Antibody Fv variants against the UPF0102 protein HMPREF1556_01299

The target was the UPF0102 protein HMPREF1556_01299 from Bacteroidota.

Target sequence: MDEHLQTGALGEELACRYLERKGYRILERNWHFGHKEVDIIAQWGETLIIAEVKTRGVGSHISARDSVALEKQEHLIRAANAYVRQHALDLEVRYDILALDLKEDGGYTIEHITSAFYPQLRSSRRSRATSRRSHR

Starting Fv, numbered sequentially along each chain: VH: QVQLVQSGAEVKKPGASVKVSCKASGYTFTSNIMHWVRQAPGQGLEWMGWIFTYSGLTNYAQKVQGRVTMTADTSTSTAYMDLRSLRSDDTAVYYCARYLGRYPMGVWGQGTTVTVSS VL: DIVMTQTPLSLSVTPGQPASISCKSSQSLVDSDGSNLLYWYLQKPGQPPQLLIYEASNRASGVPDRFSGSGSGTDFTLKISRVEAEDVGIYYCMQDITLYITFGQGTKVEIK

Co-folded model of the target and the binder:
């Protein structure tokens, strides 16, 4: 079995444990929308959390905004919208990264990066895009 | 309410194997970490390992590494601990314990007594 | 593995008097967010263990306020302000900072 797959699976399990320890309620794990996958969907009060888990070697730090490609961000936003509609939720959505460093001695660290990226607001984005195309 | 119900007492001879089950009820979706802990007569608690029941990923204490296999069946909400090549010093009460919110071992099974004697 | 050392290993307490149990770890139990991942369990006679204190100082749901936990890093204490007959049993500290869980040896508390 691929060692990277086993490391990733451990990282995702530890991330769920971390979120629950901090009071988050886990709603979904490895949730699929078509061919897309969301690692963790959780709830914190009135906020839906879409969490991406990144597992790294010792001493690495993951920059939330630099580490998630725009294509992946778009997939997560679409998945979040589908989930909200499917479950008739009235929650704001937040996109987080959990960066895990696993150590050989059984230790590990977790950096929780809240609001790792923001979607463009729908009305604001449509206004700007429509204006540019119409007057371009 | 989450409850853990374990299989009944076992009497085994040295060299045999035992498989203890732990069925969860009152199910809610949270962290799926199941711990196994044993306690020899008059002794303290000894952690044996954990399983992430969602993925099947396991981690075992050094003392039992190579003799233990932990598995889970998510369709029946049941975890299993299989201990092989039993010795007299494996005589103990075996507990399963589940992660619950902020509590690493927040819910415990009633215990399963395993007696290993000639 | 992180070694957890409890003292004393046994206590005889007059009803209504306080009791204090020490737990020392061979390594720091402080998580990256400053939390101490140290837990206290009580095993009453004939019963499985039950959680008393989570993250060093927080009482678990339903635990009477006569139980309190304190300490940080490597030195932790469980206190019972007034021991009652129902508090008899074996108390364990446990660490959950690594993937390898370890317990202290246990402290047996009896009423004399």
């Amino acid at each position: 079995m691929d060692e990277h797959l086993q490391t990733g699976a451990l990282g995702e399990e530890l991330a769920c444990r971390y979120l629950e320890r901090k009071g988050y309620r886990i709603l979904e794990r490895n949730w699929h929308f078509g061919h897309k996958e969301v690692d963790i969907i959780a709830q914190w009060g009135e906020t839906l959390i879409i969490a991406e888990v990144k597992t790294r070697g010792v001493g690495s730090h993951i920059s939330a905004r630099d580490s998630v490609a725009l294509e992946k961000q778009e997939h997560l936003i679409r998945a979040a919208n589908a989930y909200v509609r499917q479950h008739a939720l009235d929650l704001e959505v937040r996109y987080d990264i959990l960066a895990l460093d696993l150590k050989e001695d059984g230790g590990y660290t977790i950096e929780h990066i809240t609001s790792a990226f923001y979607p463009q607001l729908r009305s604001s984005r449509r206004s700007r895009a429509t204006s540019r195309r119409s007057h371009r | 309410q989450v409850q853990l119900v374990q299989s009944g007492a076992e009497v085994k001879k040295p060299g045999a194997s035992v498989k203890v089950s732990c069925k969860a009820s009152g199910y809610t979706f949270t962290s799926n970490i199941m711990h196994w802990v044993r306690q020899a007569p008059g002794q303290g608690l000894e952690w044996m390992g954990w399983i992430f029941t969602y993925s099947g990923l396991t981690n075992y204490a050094q003392k039992v590494q190579g003799r233990v296999t932990m598995t889970a069946d998510t369709s029946t909400s049941t975890a299993y601990m299989d201990l092989r090549s039993l010795r007299s010093d494996d005589t103990a009460v075996y507990y399963c314990a589940r992660y619950l919110g902020r509590y690493p071992m927040g819910v415990w099974g009633q215990g399963t007594t395993v007696t290993v004697s000639s | 593995d992180i070694v957890m050392t409890q003292t004393p290993l046994s206590l005889s307490v007059t009803p209504g008097q306080p009791a204090s149990i020490s737990c020392k770890s061979s390594q720091s139990l402080v998580d990256s967010d400053g939390s101490n991942l140290l837990y206290w369990y009580l095993q009453k006679p004939g019963q499985p263990p039950q959680l008393l204190i989570y993250e060093a100082s927080n009482r678990a749901s339903g635990v009477p306020d006569r139980f309190s936990g304190s300490g940080s890093g490597t030195d932790f204490t469980l206190k019972i302000s007034r021991v009652e007959a129902e508090d008899v049993g074996i108390y364990y500290c446990m660490q959950d900072i690594t993937l390898y869980i370890t317990f202290g040896q246990g402290t047996k508390v009896e009423i004399k």

All structures, and all gains, losses and ties in binding, were computational estimates rather than measurements.

The first variant combined light Asp31 to Ile with light Leu99 to Phe. In the starting design, the initial reference, the CDR-L1 aspartate formed a salt bridge with target Arg21. The CDR-L3 leucine lay against target Leu10, Leu14, Gly106 and Tyr108 and shared a backbone hydrogen bond with that glycine. Against the reference, the pair lost heavily on predicted binding. No reliable complex emerged, so the removed charge and the bulkier ring both remained possible causes.

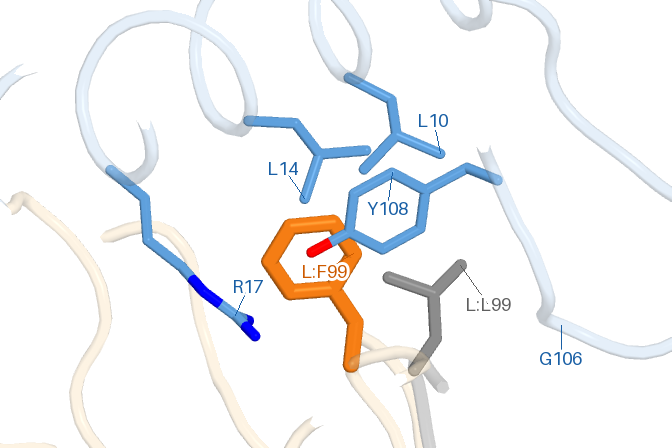
Light Leu99 to Phe is overlaid on the earlier pose near target Leu10, Leu14, Gly106 and Tyr108, with the old side chain gray, the new one orange and target residues blue. Dashes in these pictures mark polar contacts in a single prediction; a bond that most other predictions lack is treated as absent in the text.

Heavy Leu57 to Trp was paired with light Asp96 to Ile. The leucine, in CDR-H2, touched target Leu10, while the aspartate, in CDR-L3, held target Arg17 through a salt bridge and a backbone hydrogen bond. The predicted outcome was a large loss of affinity. The Fv could not be placed confidently; crowding by tryptophan or loss of the ion pair may have been responsible.

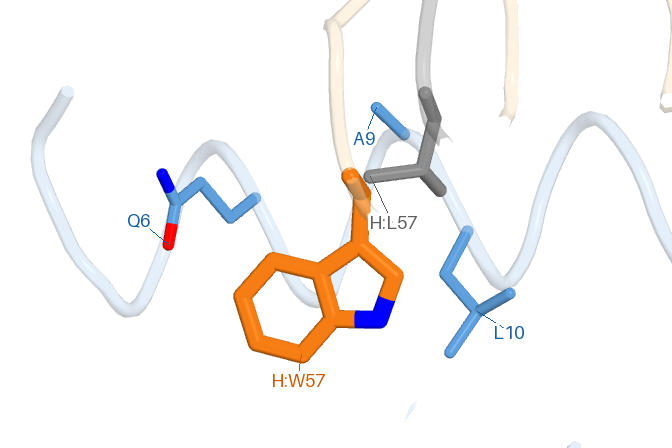
Heavy Leu57 to Trp is shown with target Gln6, Ala9 and Leu10.

Light Ser35 to Asp changed a CDR-L1 residue that only grazed target Arg21 and Lys22. Judged against the reference, it conferred improved binding in the model and was carried forward. The aspartate formed a salt bridge with target Lys22, suggesting that an acid suited this basic stretch of helix. Light Asp33 also gained packing and a hydrogen bond with target Tyr18, while light Asp96 lost its backbone hydrogen bond to target Arg17.

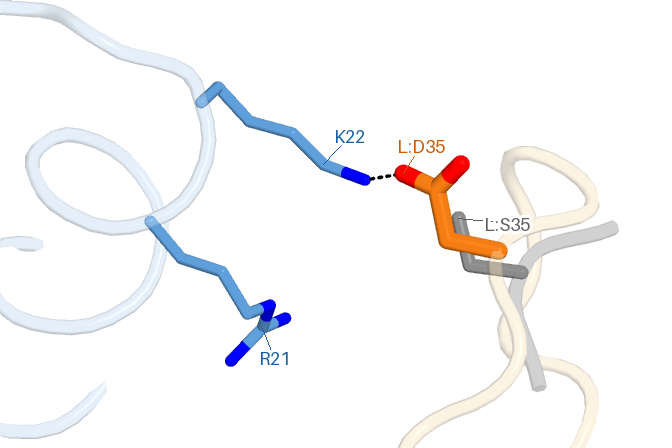
Light Ser35 to Asp is shown with target Arg21 and Lys22.

Light Thr98 to Glu and light Leu99 to Thr altered neighbours in CDR-L3. The original threonine rested on target Gly107, and the leucine on the largely nonpolar patch around target Leu14 and Tyr108. Against the new reference, this variant likely lost on binding by a wide margin. It gave no dependable pose, and either the added charge or the reduced hydrophobic surface could have unsettled the loop.

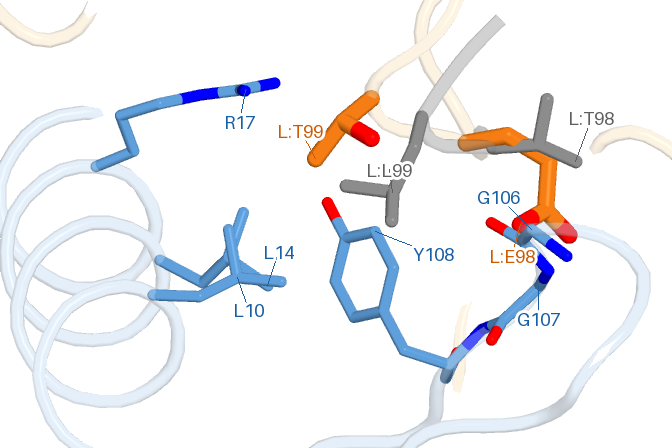
Light Leu99 to Thr and Thr98 to Glu are overlaid on the earlier pose near target Leu10, Leu14, Gly106, Gly107 and Tyr108.

Heavy Leu57 to Ala shortened the side chain that met target Leu10. A large loss of affinity was predicted. Alanine merely brushed target Gln6 and Ala9, and new packing of heavy Phe52 against target Ala9 did not compensate. The position probably needed enough length to reach target Leu10.

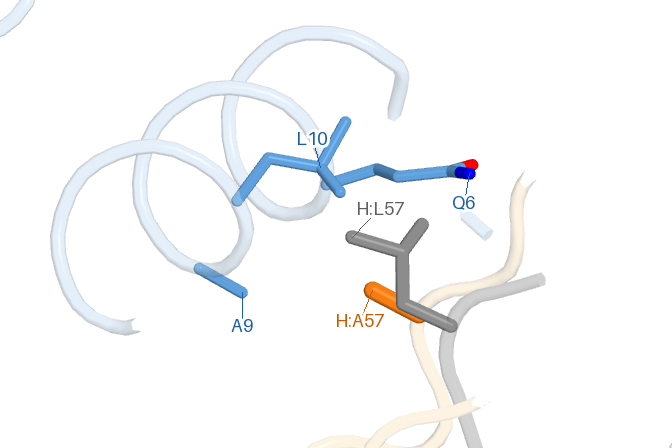
Heavy Leu57 to Ala is shown with target Gln6, Ala9 and Leu10.

Heavy Phe52 to Glu came with light Ile97 to Trp. The CDR-H2 phenylalanine lay against target Glu13, and the CDR-L3 isoleucine scarcely reached target Tyr108. Relative to the reference, the pair conferred greatly diminished predicted binding. With no trustworthy pose, repulsion between the glutamates and crowding by tryptophan could only be conjectured.

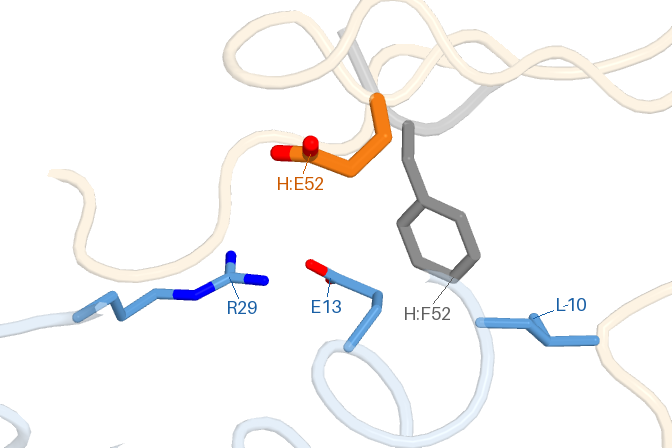
Heavy Phe52 to Glu is shown with target Leu10, Glu13 and Arg29.

Light Asp33 to Trp replaced a CDR-L1 residue that lay against target Tyr18 and Lys22, with a hydrogen bond to the former and a salt bridge to the latter. Against the reference, it likely lost on binding. Tryptophan preserved the packing and a hydrogen bond, and light Asp96 regained its backbone bond to target Arg17. The salt bridge disappeared, however, pointing to the missing charge as the probable cost.

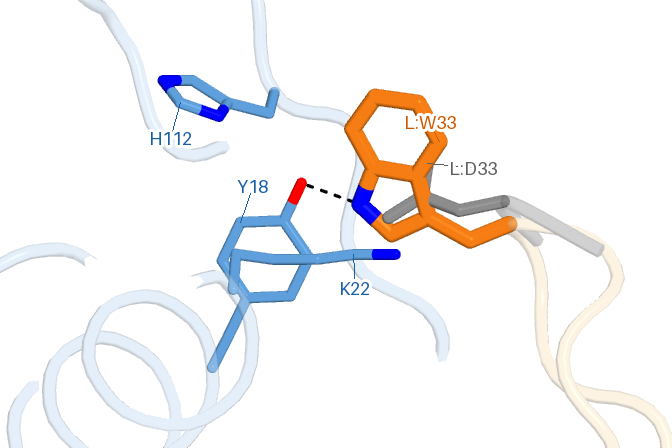
Light Asp33 to Trp is shown with target Tyr18, Lys22 and His112.

Light Thr98 to His changed only the residue resting on target Gly107. The computed outcome was a steep fall in affinity. No confident structure was available to explain it, although an imidazole ring may have been too large so near the target backbone.

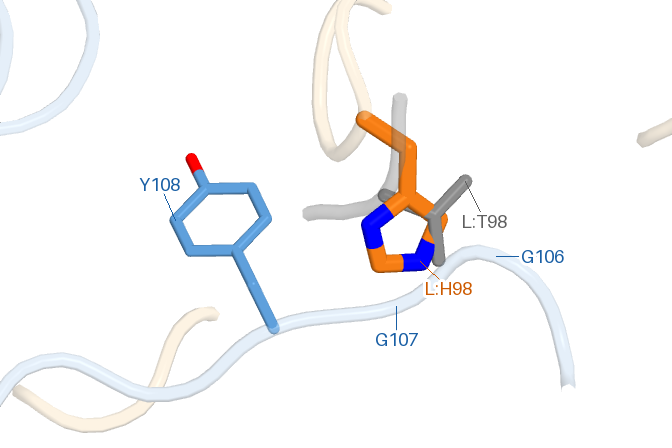
Light Thr98 to His is shown with target Gly106, Gly107 and Tyr108.

Light Leu99 to Ser placed a small polar residue where leucine had touched target Leu10, Leu14, Gly106 and Tyr108. Judged against the reference, it conferred much weaker modelled binding. The pose was again uncertain. This single mutation suggested that the patch required hydrophobic filling, and the paired phenylalanine and threonine variants were consistent with a preference for leucine's size and shape.

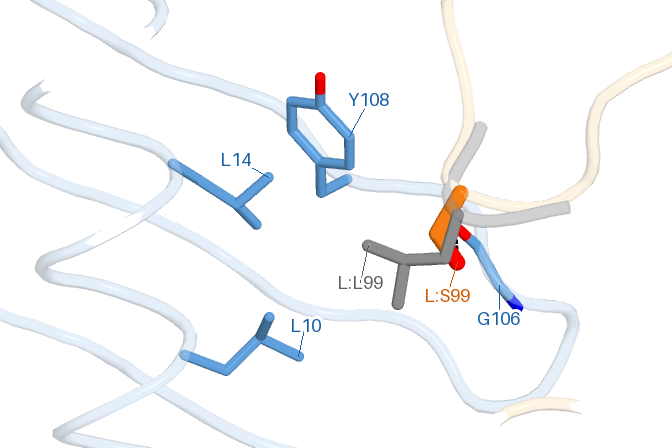
Light Leu99 to Ser is shown with target Leu10, Leu14, Gly106 and Tyr108.

Light Glu55 to Gln was combined with light Asp96 to Arg. The CDR-L2 glutamate made only marginal contact with target Arg21, whereas the aspartate formed a salt bridge with target Arg17. Against the reference, the pair lost heavily on predicted binding. No reliable pose resulted. Reversing the charge opposite target Arg17 seemed the likelier cause, though it was not tested alone.

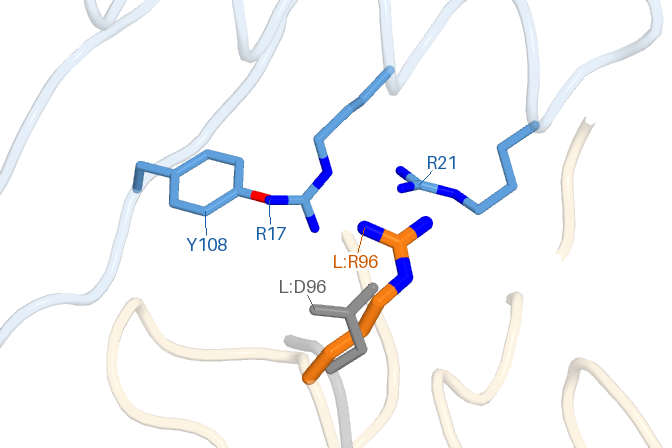
Light Asp96 to Arg is overlaid on the earlier pose near target Arg17, Arg21 and Tyr108.

Light Leu37 to Gln and light Tyr100 to Asn introduced two amides. The CDR-L1 leucine had leaned on target Arg21, and the CDR-L3 tyrosine on target Gly106. The predicted outcome was a gain of affinity, and both mutations entered the reference. Glutamine kept the packing and added a hydrogen bond to target Arg21, while asparagine hydrogen-bonded to the backbone and side chain of target Asp105. The pose shifted, bringing CDR-H2 against target Gln6 and Ala9 but breaking several contacts, including the salt bridge from light Asp31 to target Arg21. Polar partners probably suited these charged sites, although neither mutation could be credited separately.

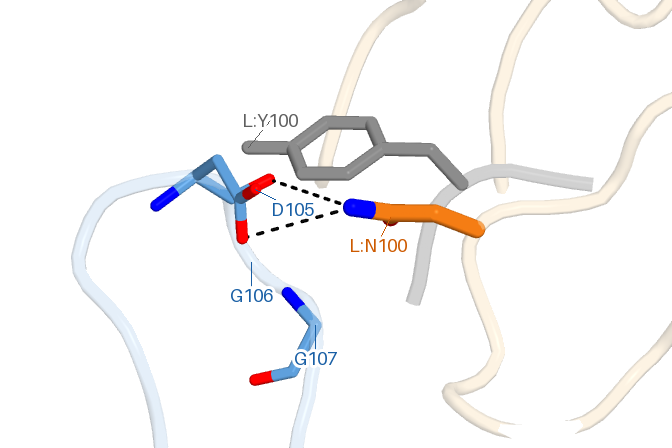
Light Tyr100 to Asn is shown near target Asp105, Gly106 and Gly107, with the old binder overlaid on the new pose.

Heavy Ile33 to Met accompanied heavy Tyr99 to Asp. The CDR-H1 isoleucine touched target Glu13, and the CDR-H3 tyrosine lay against target Arg17 and Arg21, hydrogen-bonding to the latter. Judged against the reference, the pair conferred improved predicted binding and was retained. Methionine rested on target Arg17, and aspartate formed salt bridges with both arginines. In another shift of pose, heavy Thr30 met target Ile26 and heavy Tyr54 engaged target Arg29 and Asn30, while some aromatic packing on target Ala9 and Leu10 was lost. Charge pairing plausibly helped, but could not be separated from the other changes.

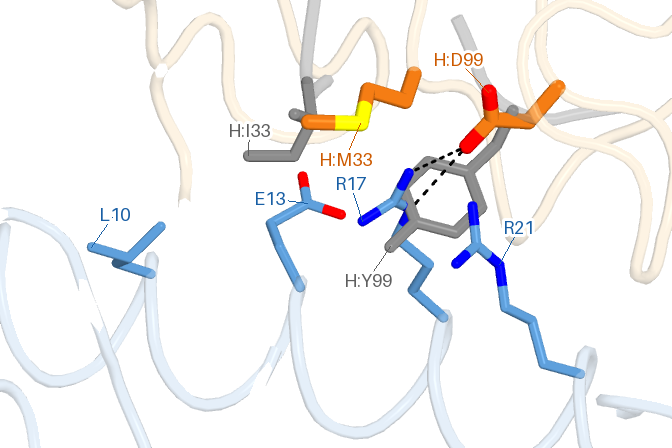
Heavy Tyr99 to Asp and Ile33 to Met are shown with target Leu10, Glu13, Arg17 and Arg21.

Heavy Leu57 to Asn exchanged the side chain now touching target Ala9 and Leu10 for a polar one of similar size. Against the updated reference, it likely lost on binding. Asparagine kept only the contact with target Leu10. Heavy Tyr54 lost its hydrogen bond to target Asn30, although light Asp31 gained a salt bridge with target Lys22. Together with the alanine result, this suggested that both reach and nonpolar character mattered.

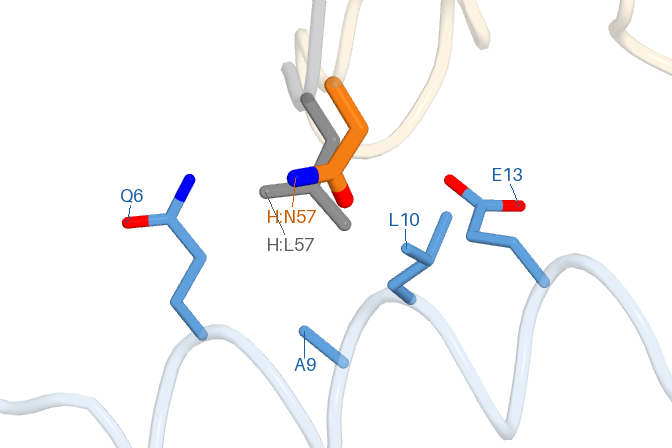
Heavy Leu57 to Asn is shown with target Gln6, Ala9, Leu10 and Glu13.

Heavy Tyr54 to Arg was paired with light Asp33 to Glu. The CDR-H2 tyrosine lay against target Arg29 and hydrogen-bonded to its backbone and to target Asn30. The aspartate bonded with target Tyr18, Lys22 and the Arg133 backbone, and touched target Ser134. Essentially no change in affinity was predicted, and the reference stood. The new arginine kept the packing and the bond to target Asn30 but brought like charge near target Arg29. Glutamate still touched target Tyr18 and Lys22, though without the salt bridge. New salt bridges from light Asp31 and Glu55 to that lysine may have compensated.

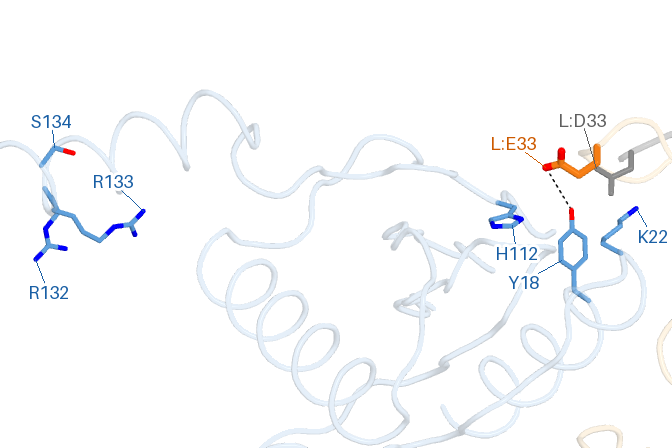
Light Asp33 to Glu is shown with target Tyr18, Lys22, Arg133 and Ser134.

The best design therefore carried light Ser35 to Asp, Leu37 to Gln and Tyr100 to Asn, with heavy Ile33 to Met and Tyr99 to Asp. Its predicted binding was far better than that of the start, and its interface was modelled confidently.

Best design: VH: QVQLVQSGAEVKKPGASVKVSCKASGYTFTSNMMHWVRQAPGQGLEWMGWIFTYSGLTNYAQKVQGRVTMTADTSTSTAYMDLRSLRSDDTAVYYCARDLGRYPMGVWGQGTTVTVSS VL: DIVMTQTPLSLSVTPGQPASISCKSSQSLVDSDGDNQLYWYLQKPGQPPQLLIYEASNRASGVPDRFSGSGSGTDFTLKISRVEAEDVGIYYCMQDITLNITFGQGTKVEIK

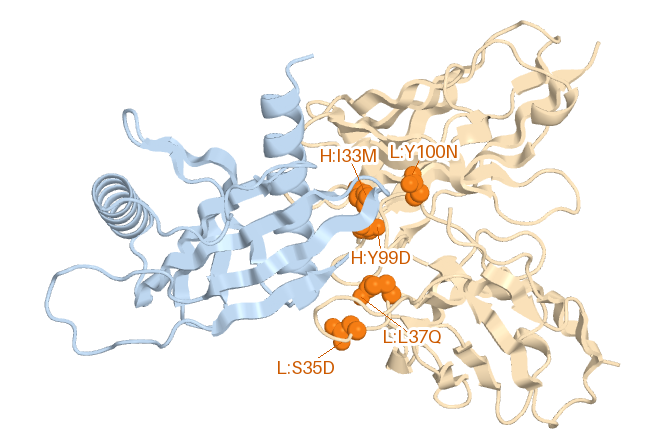
The whole final complex is shown with the target pale blue, the binder pale orange and the side chains that differ from the start as orange spheres.

Overall, the predictions favoured acidic and polar residues facing the basic helix of the target. Heavy Asp99 and light Asp96 paired with target Arg17 and Arg21, light Gln37 hydrogen-bonded to target Arg21, and light Asp33 and Asp35 paired with target Lys22. The nonpolar sites favoured leucine, with light Leu99 against target Leu14 and Tyr108 and heavy Leu57 against target Ala9 and Leu10. Compact light Thr98 lay beside target Gly106. Heavy Phe52 and Tyr54 supplied aromatic packing, although arginine could replace the tyrosine in one paired variant.

The single mutations argued against small or polar replacements for either leucine, histidine at light position 98 and tryptophan at light position 33. Less directly, the paired mutations argued against removing or reversing the charge of light Asp96, or placing an acid at heavy position 52 beside target Glu13.